The binder in this study covered a long cleft on a bacterial SDR family oxidoreductase, with glycine-rich loops and polar side chains along the floor, a loop on one rim and a helical stretch on the other.

Target sequence: MNFKNKFGIVTGAGGGIGRATAIQLCRQGAQVLLVDYNYEALLETKQLIEDEHGIAYCKQANVANYVDVQAYVDQANELFPRIDFFHNNAGVLQKPSLLHETEEIEAERVLNVNLKGAYWGMQLVLKQMMGQKSGSIVNTSSHAGIRAEPYLAIYAASKHALSGLTVSAAHEYGPYGIRVNAVCPGGVDTSMISGMVKDSDASRLGPLGRLALAGEIANSVVYLLSENASYINGVLLPVDGGLAS

The starting minibinder had 74 residues, forming three helices and a tail: MEFTSDERLALMQFAYEIMLVLQDPDNDDPEDDVLDLVSEAADAFPDFSREEVAEVLRAYLGFFMAQSSYYDRR

Here is the predicted structure of the unmutated complex.
Amino acid sequence: MNFKNKFGIVTGAGGGIGRATAIQLCRQGAQVLLVDYNYEALLETKQLIEDEHGIAYCKQANVANYVDVQAYVDQANELFPRIDFFHNNAGVLQKPSLLHETEEIEAERVLNVNLKGAYWGMQLVLKQMMGQKSGSIVNTSSHAGIRAEPYLAIYAASKHALSGLTVSAAHEYGPYGIRVNAVCPGGVDTSMISGMVKDSDASRLGPLGRLALAGEIANSVVYLLSENASYINGVLLPVDGGLAS
Amino acid sequence: MEFTSDERLALMQFAYEIMLVLQDPDNDDPEDDVLDLVSEAADAFPDFSREEVAEVLRAYLGFFMAQSSYYDRR
Repeated sequence: MNFKNKFGIVTGAGGGIGRATAIQLCRQGAQVLLVDYNYEALLETKQLIEDEHGIAYCKQANVANYVDVQAYVDQANELFPRIDFFHNNAGVLQKPSLLHETEEIEAERVLNVNLKGAYWGMQLVLKQMMGQKSGSIVNTSSHAGIRAEPYLAIYAASKHALSGLTVSAAHEYGPYGIRVNAVCPGGVDTSMISGMVKDSDASRLGPLGRLALAGEIANSVVYLLSENASYINGVLLPVDGGLAS
Repeated sequence: MEFTSDERLALMQFAYEIMLVLQDPDNDDPEDDVLDLVSEAADAFPDFSREEVAEVLRAYLGFFMAQSSYYDRR
């Protein structure tokens, strides 16, 4: 078990990539603090973990609120003897629009969640990891964090900034035994959409010609968090079926 | 057959609305709302088949669902 006696935090853990990541970490012996805006969704993730005899805890948080970010990091420090890993995954998408037509309140919402919330999480978790001289962070960036994504300009700006924070933190904290990496996902298939439309190569998919399963993104997150990735630091890893190449 | 830039933006907006339906914690039965939005999108692009429209919606929606793990409507 690669995460036996390891403890950490997953944000955006109420579904999708965050849920899949939390489940896989607990299967490998980790204990996880599950963080999401939607508390009921967290209870679902916790139940899935407990059905497999894993251990997880729930904390509701709005990551656009600094006090809430402080609270979930404080909760992890109260529950756990250390923070070994952090999957910084909470994020929101913008309403698609031309850049000049993006409403200010929409831009503020996206920047506050995707950039400020992720930055505050990094800041507070890195402070703890500095005292430990150990830890691993994976940020969920995006294809839009390394490439153009038309009609999602403020979203792409927020994810490019997170990519920048990732590589800067990797250089700053590497000397202290802390690794910081990102995944840059393409598209993910969900049970709600898989039965509504058929697969097609006419879409904006990479060469693999399909959407990923959430678990396939989570595999890369879990690998980057693990000791098997001990020499991987500061990578912005495309997990997109080849879309970015 | 290619969508124009304006058509692609409109399709992305339909996919975004579908994402909001799927992420709404107060919506216990989103399937009818999703099907209504797919039908509305298909009607908006009469030069394309329903299958062609749905394929593009699925690709955008799949991307959007990977990029959004957090719902805050307040």

Nothing was measured in a lab; all structures and effects on binding are a model's predictions. Each design was compared with the parent sequence, the best one up to that point. Mutated residues always belong to the binder, and the residues they touch to the target.

The first design was S5->M/F64->W/S68->T. F64, on helix 3, rested on target L93 and P96, while both serines only grazed the surface. This binder was predicted to underperform the parent sequence by a wide margin. W64 added L152, M5 reached P150 and Y151, and T68 stayed peripheral. The added contacts don't explain the loss, although binder Q67 gave up a hydrogen bond to S142.

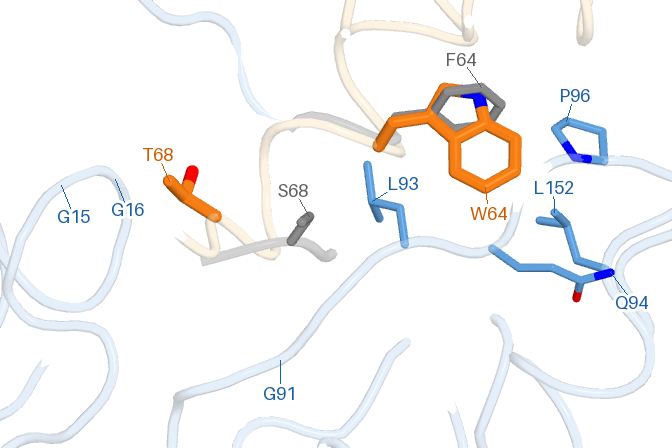
F64->W/S68->T near target G91, L93, P96 and L152, with old side chains gray, new ones orange and target residues blue. Dashes in these pictures mark polar contacts in a single prediction; the discussion ignores those that don't recur across predictions.

In L61->I/Y71->F/R74->A, the original leucine lay against target I193, and the two tail residues brushed Y37. The mutations made for an essentially unchanged binder in the model. I61 still met I193, F71 still brushed Y37, and A74 had no lasting contact, suggesting that conservative swaps were tolerated at 61 and 71. The starting sequence stayed the parent.

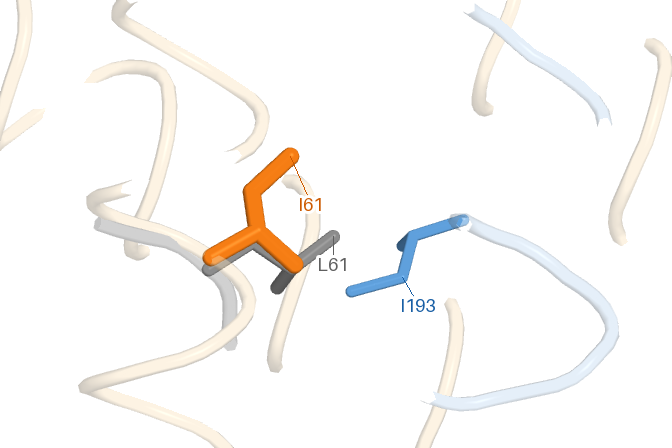
L61->I beside target I193.

Next came M12->R/R58->Y/S69->T. M12 had touched target P96, Y151 and L152, R58 had formed salt bridges with D189 and D199, and S69 had hydrogen-bonded to the backbone of N89 and G91. The predicted outcome was a gain of affinity. Y58 hydrogen-bonded to D189 and lay among I193, V197, L205 and L211, a greasy patch with a polar edge that plausibly suits tyrosine. T69 kept the backbone bonds, and R12 let go of L152. The credit can't be divided, and all three entered the parent sequence.

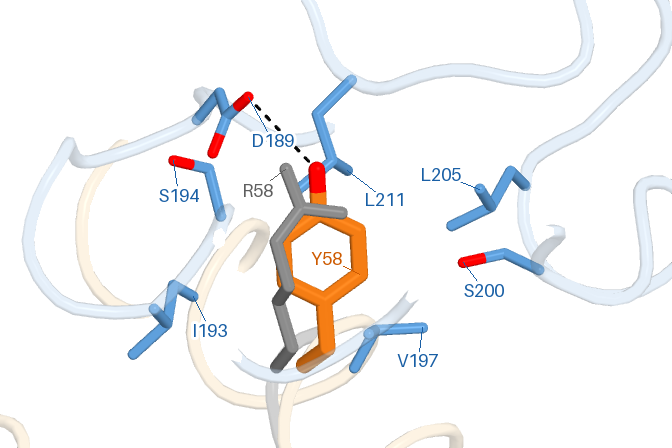
R58->Y among target D189, I193, V197, L205 and L211.

N27->A/S68->Q/Y70->E changed two residues with little or no contact, along with Y70, which nestled against target Y37, V92, V113 and their neighbors. The binder roughly matched the parent sequence in predicted affinity and was not kept. E70 retained a backbone bond to G91, while Q68 reached V92 and the backbone of L93, perhaps offsetting the missing ring.

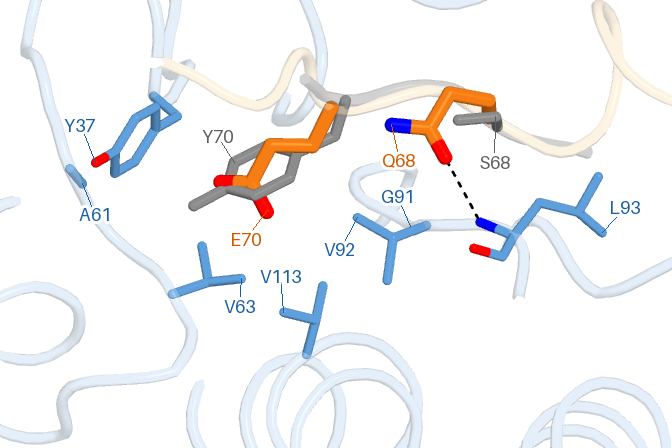
S68->Q/Y70->E near target Y37, G91, V92 and L93.

E55->L/Y70->E/D72->P replaced the same tyrosine, plus E55, which touched target V197, and D72, which paired with R109. Predicted binding came out about the same, so the parent sequence stood. L55 spread across V197, S200, R204 and L205, E70 hydrogen-bonded to N38, and P72 met Y37. Gains on the helix may have balanced losses in the tail.

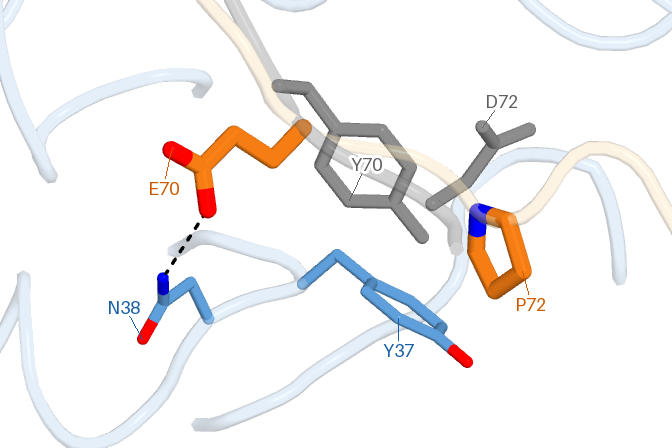
Y70->E/D72->P near target Y37 and N38, with the old binder laid onto the new pose.

In S5->P/E51->S/E55->L, S5 had grazed target Y151, E51 had grazed K198, and E55 had leaned on V197. The model predicted a gain of affinity, and this became the parent sequence. P5 made a backbone hydrogen bond to Y151, S51 hardly engaged, and L55 again covered V197, S200, R204 and L205. Leucine probably suits that partly nonpolar rim, but it brought no net gain in the previous design, so its companions likely mattered.

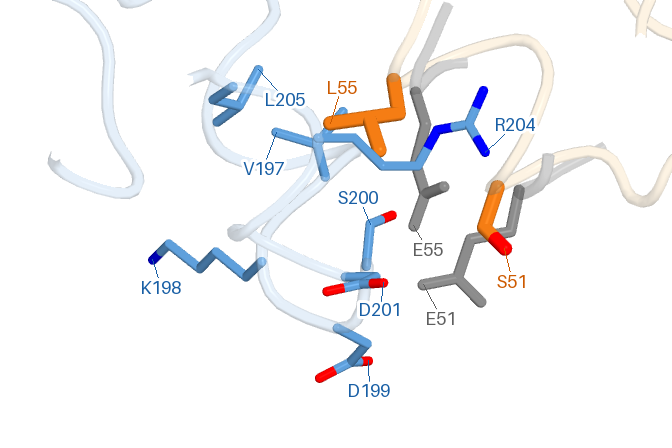
E51->S/E55->L near target V197, S200, R204 and L205.

R12->N/Q67->I/S68->N followed. R12 had contacted target P96, P150 and Y151, S68 had touched V92, and Q67 had hydrogen-bonded to S142, Y155 and the backbone of P185 and G186. This binder was expected to underperform the parent sequence. N12 kept only P96, N68 made glancing contact, and I67 merely rested on Y155. Isoleucine's side chain cannot hydrogen-bond, a likely handicap in this polar pocket.

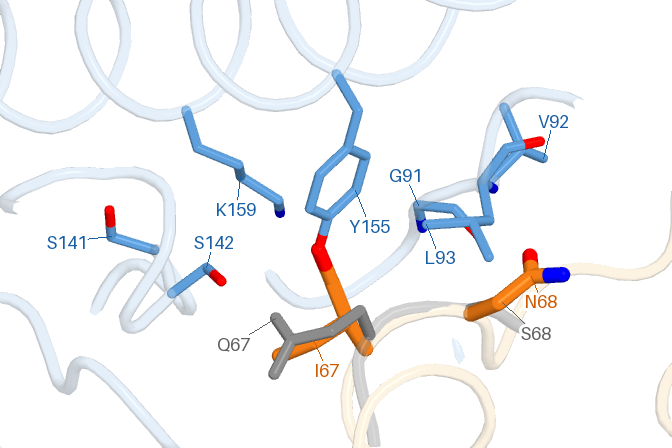
Q67->I/S68->N near target V92, S142 and Y155.

R12->N/L22->F/F63->A repeated the mutation at 12. L22 had lain on target M192, and F63 among E149, L152, Y155 and G186. Together they made for a worse binder in the model. F22 added T190, but N12 again held only P96, and A63 scarcely reached the target. Removing the ring probably left a gap, and binder Q67 also lost some hydrogen bonding nearby.

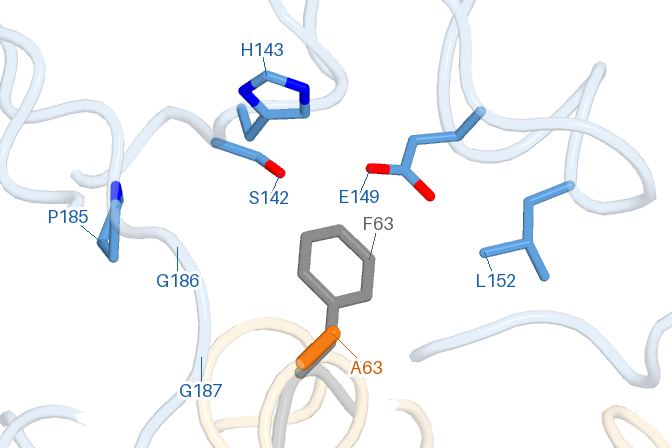
F63->A near target E149, L152 and G186.

Before L35->F/V56->G/Y70->L, L35 touched target M196, V56 skimmed R204, and Y70, repositioned in this parent, met G14, D36, N38 and A41. The prediction was a loss of affinity. F35 kept M196, while G56 and L70 made little or no contact. Since earlier designs had tolerated losing Y70, glycine's tendency to destabilize helices is another plausible cause.

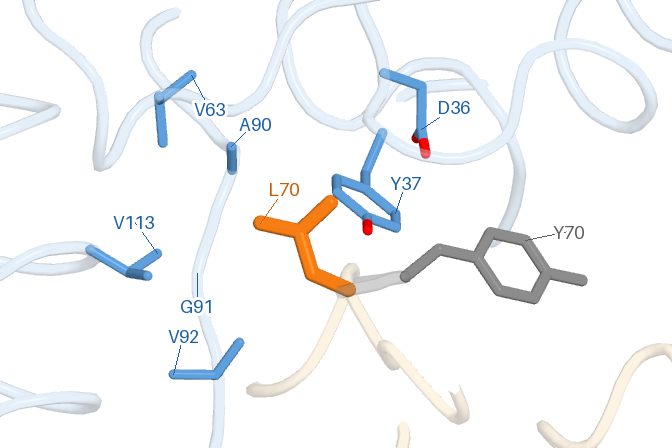
Y70->L near target D36, Y37 and V92.

L9->F/L22->P/F64->R altered three hydrophobic contacts: L9 with target P96, S97 and Y151, L22 with M192, and F64 with L93 and P96. The binder fell far below the parent sequence in predicted affinity. F9 and P22 kept their partners, but R64 only brushed L93. A charge probably suits that nonpolar spot poorly, and proline may have strained helix 1.

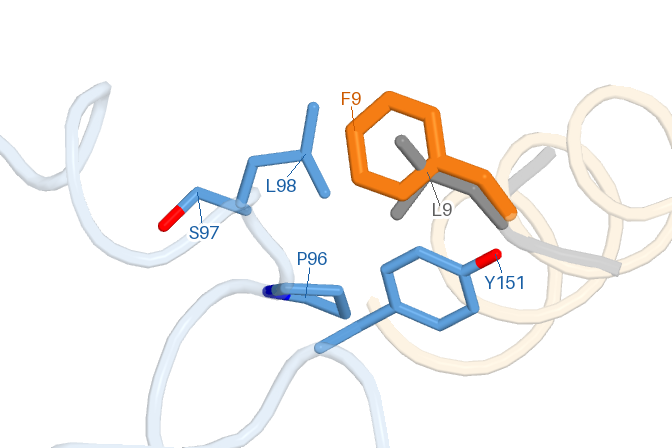
L9->F beside target P96, S97, L98 and Y151.

Y58->W/F63->V/R73->T changed the tyrosine bonded to target D189, the ring beside L152 and Y155, and an arginine near the like-charged R109. It made for a much worse binder by the model's estimate. W58 reproduced the tyrosine's contacts and T73 removed the charge pairing, but V63 made only faint contact. An underfilled pocket at 63 is a likely cause, though tryptophan's bulk could have contributed.

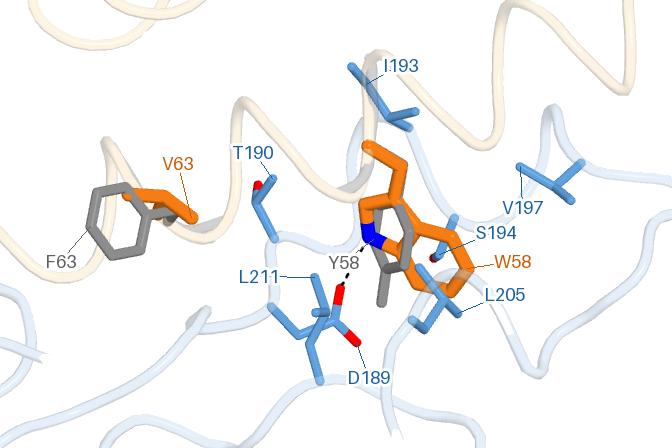
Y58->W/F63->V, shown with target D189, I193, V197 and L211.

In F64->I/Q67->H/D72->L, F64 had spanned target L93 and P96, Q67 had occupied the pocket by S142, and D72 had hydrogen-bonded to Y37. The computed result was a loss of affinity. I64 lost P96, and L72 disengaged. H67 preserved the hydrogen bonds except the one to S142, so several small losses may have added up.

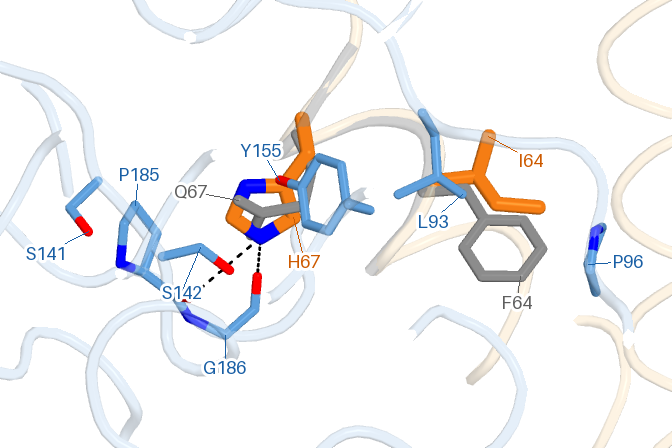
F64->I/Q67->H near target L93, P96, S142 and Y155.

P30->Q/V34->A/F63->W combined a new residue beside target L152 and Y155 with changes on helix 2, where P30 had touched M192, and V34 both M192 and I193. The binder was predicted to trail the parent sequence. W63 added H143, A144 and G187, but Q30 and A34 lost their hold. Either the uncovered rim or crowding by tryptophan could be responsible.

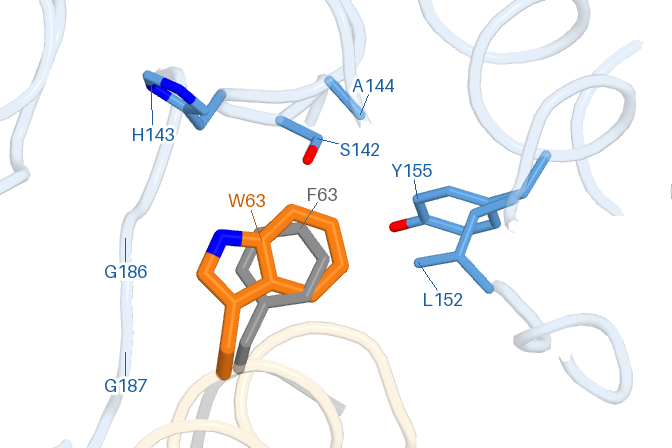
F63->W among target H143, A144, L152 and Y155.

For L22->V/A66->R/D72->L, the old partners were target M192 for L22, G187 and V188 for A66, and Y37 for D72. The mutations made for a weaker predicted binder. V22 and L72 stayed in contact, and R66 gained a salt bridge to E149 and hydrogen bonds to S142 and P185. However, binder F63 lost E149 and L152, suggesting that arginine intruded on its space.

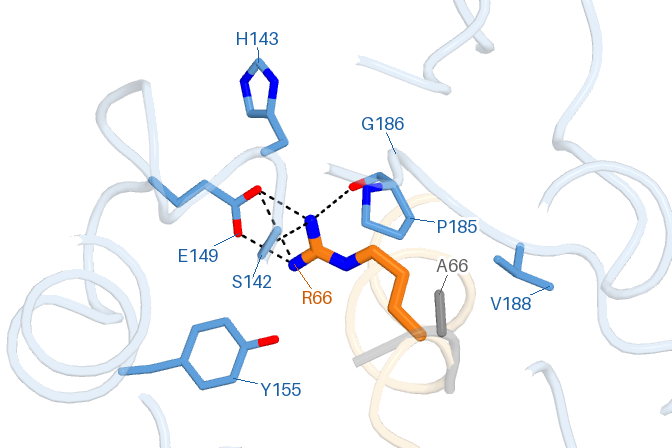
A66->R near target S142, E149, P185 and G186.

Y58->M/F63->K/F64->W replaced the rings that had contacted target D189, L152 and P96, respectively. The predicted outcome was a large loss of affinity. M58 lost the D189 hydrogen bond, K63 paired with E149 but abandoned L152 and Y155, and W64 kept L93 and P96. The pose shifted, and binder Q13 and Y16 lost contacts. A salt bridge apparently could not compensate for the disrupted packing.

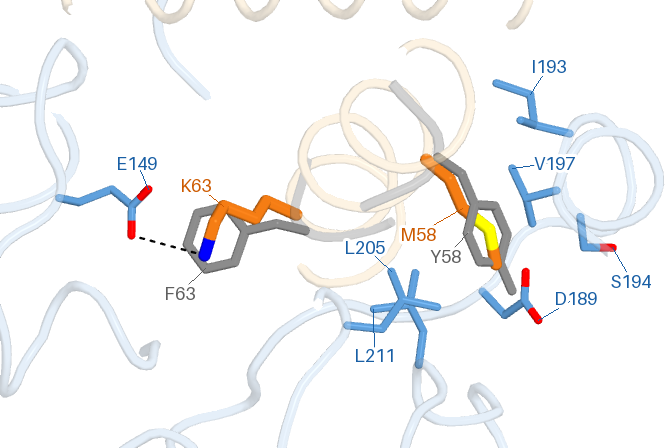
Y58->M/F63->K near target E149, D189, I193 and V197.

The best design overall combined M12->R/R58->Y/S69->T with S5->P/E51->S/E55->L. It was predicted to bind far better than the start, with a confidently modelled interface.

Final sequence: MEFTPDERLALRQFAYEIMLVLQDPDNDDPEDDVLDLVSEAADAFPDFSRSEVALVLYAYLGFFMAQSTYYDRR

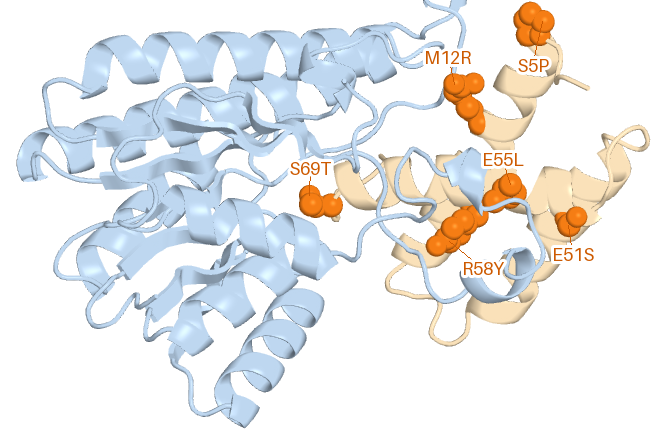
The final complex, with the target pale blue, the binder pale orange and side chains that differ from the start as orange spheres.

Because mutations always came in groups, the lessons for single positions are inferences. The predictions favor an interface carried by the binder's helix 3: leucine at 55 and tyrosine at 58 against the target's helical rim, phenylalanines at 63 and 64, a small residue at 66, and a hydrogen-bonding glutamine at 67. Around it, binder L9 and Y16 cover target P96, nonpolar residues at 22, 30 and 34 cover target M192, and a small hydroxyl side chain at 69 bonds to the target's backbone. Tail positions 70 and 71 appear more forgiving.

The predictions argue against resizing or charging either phenylalanine, making 67 hydrophobic, crowding 66, and putting glycine or proline well inside a helix. Extra contacts alone are a poor guide, since several designs gained a salt bridge and still lost predicted affinity.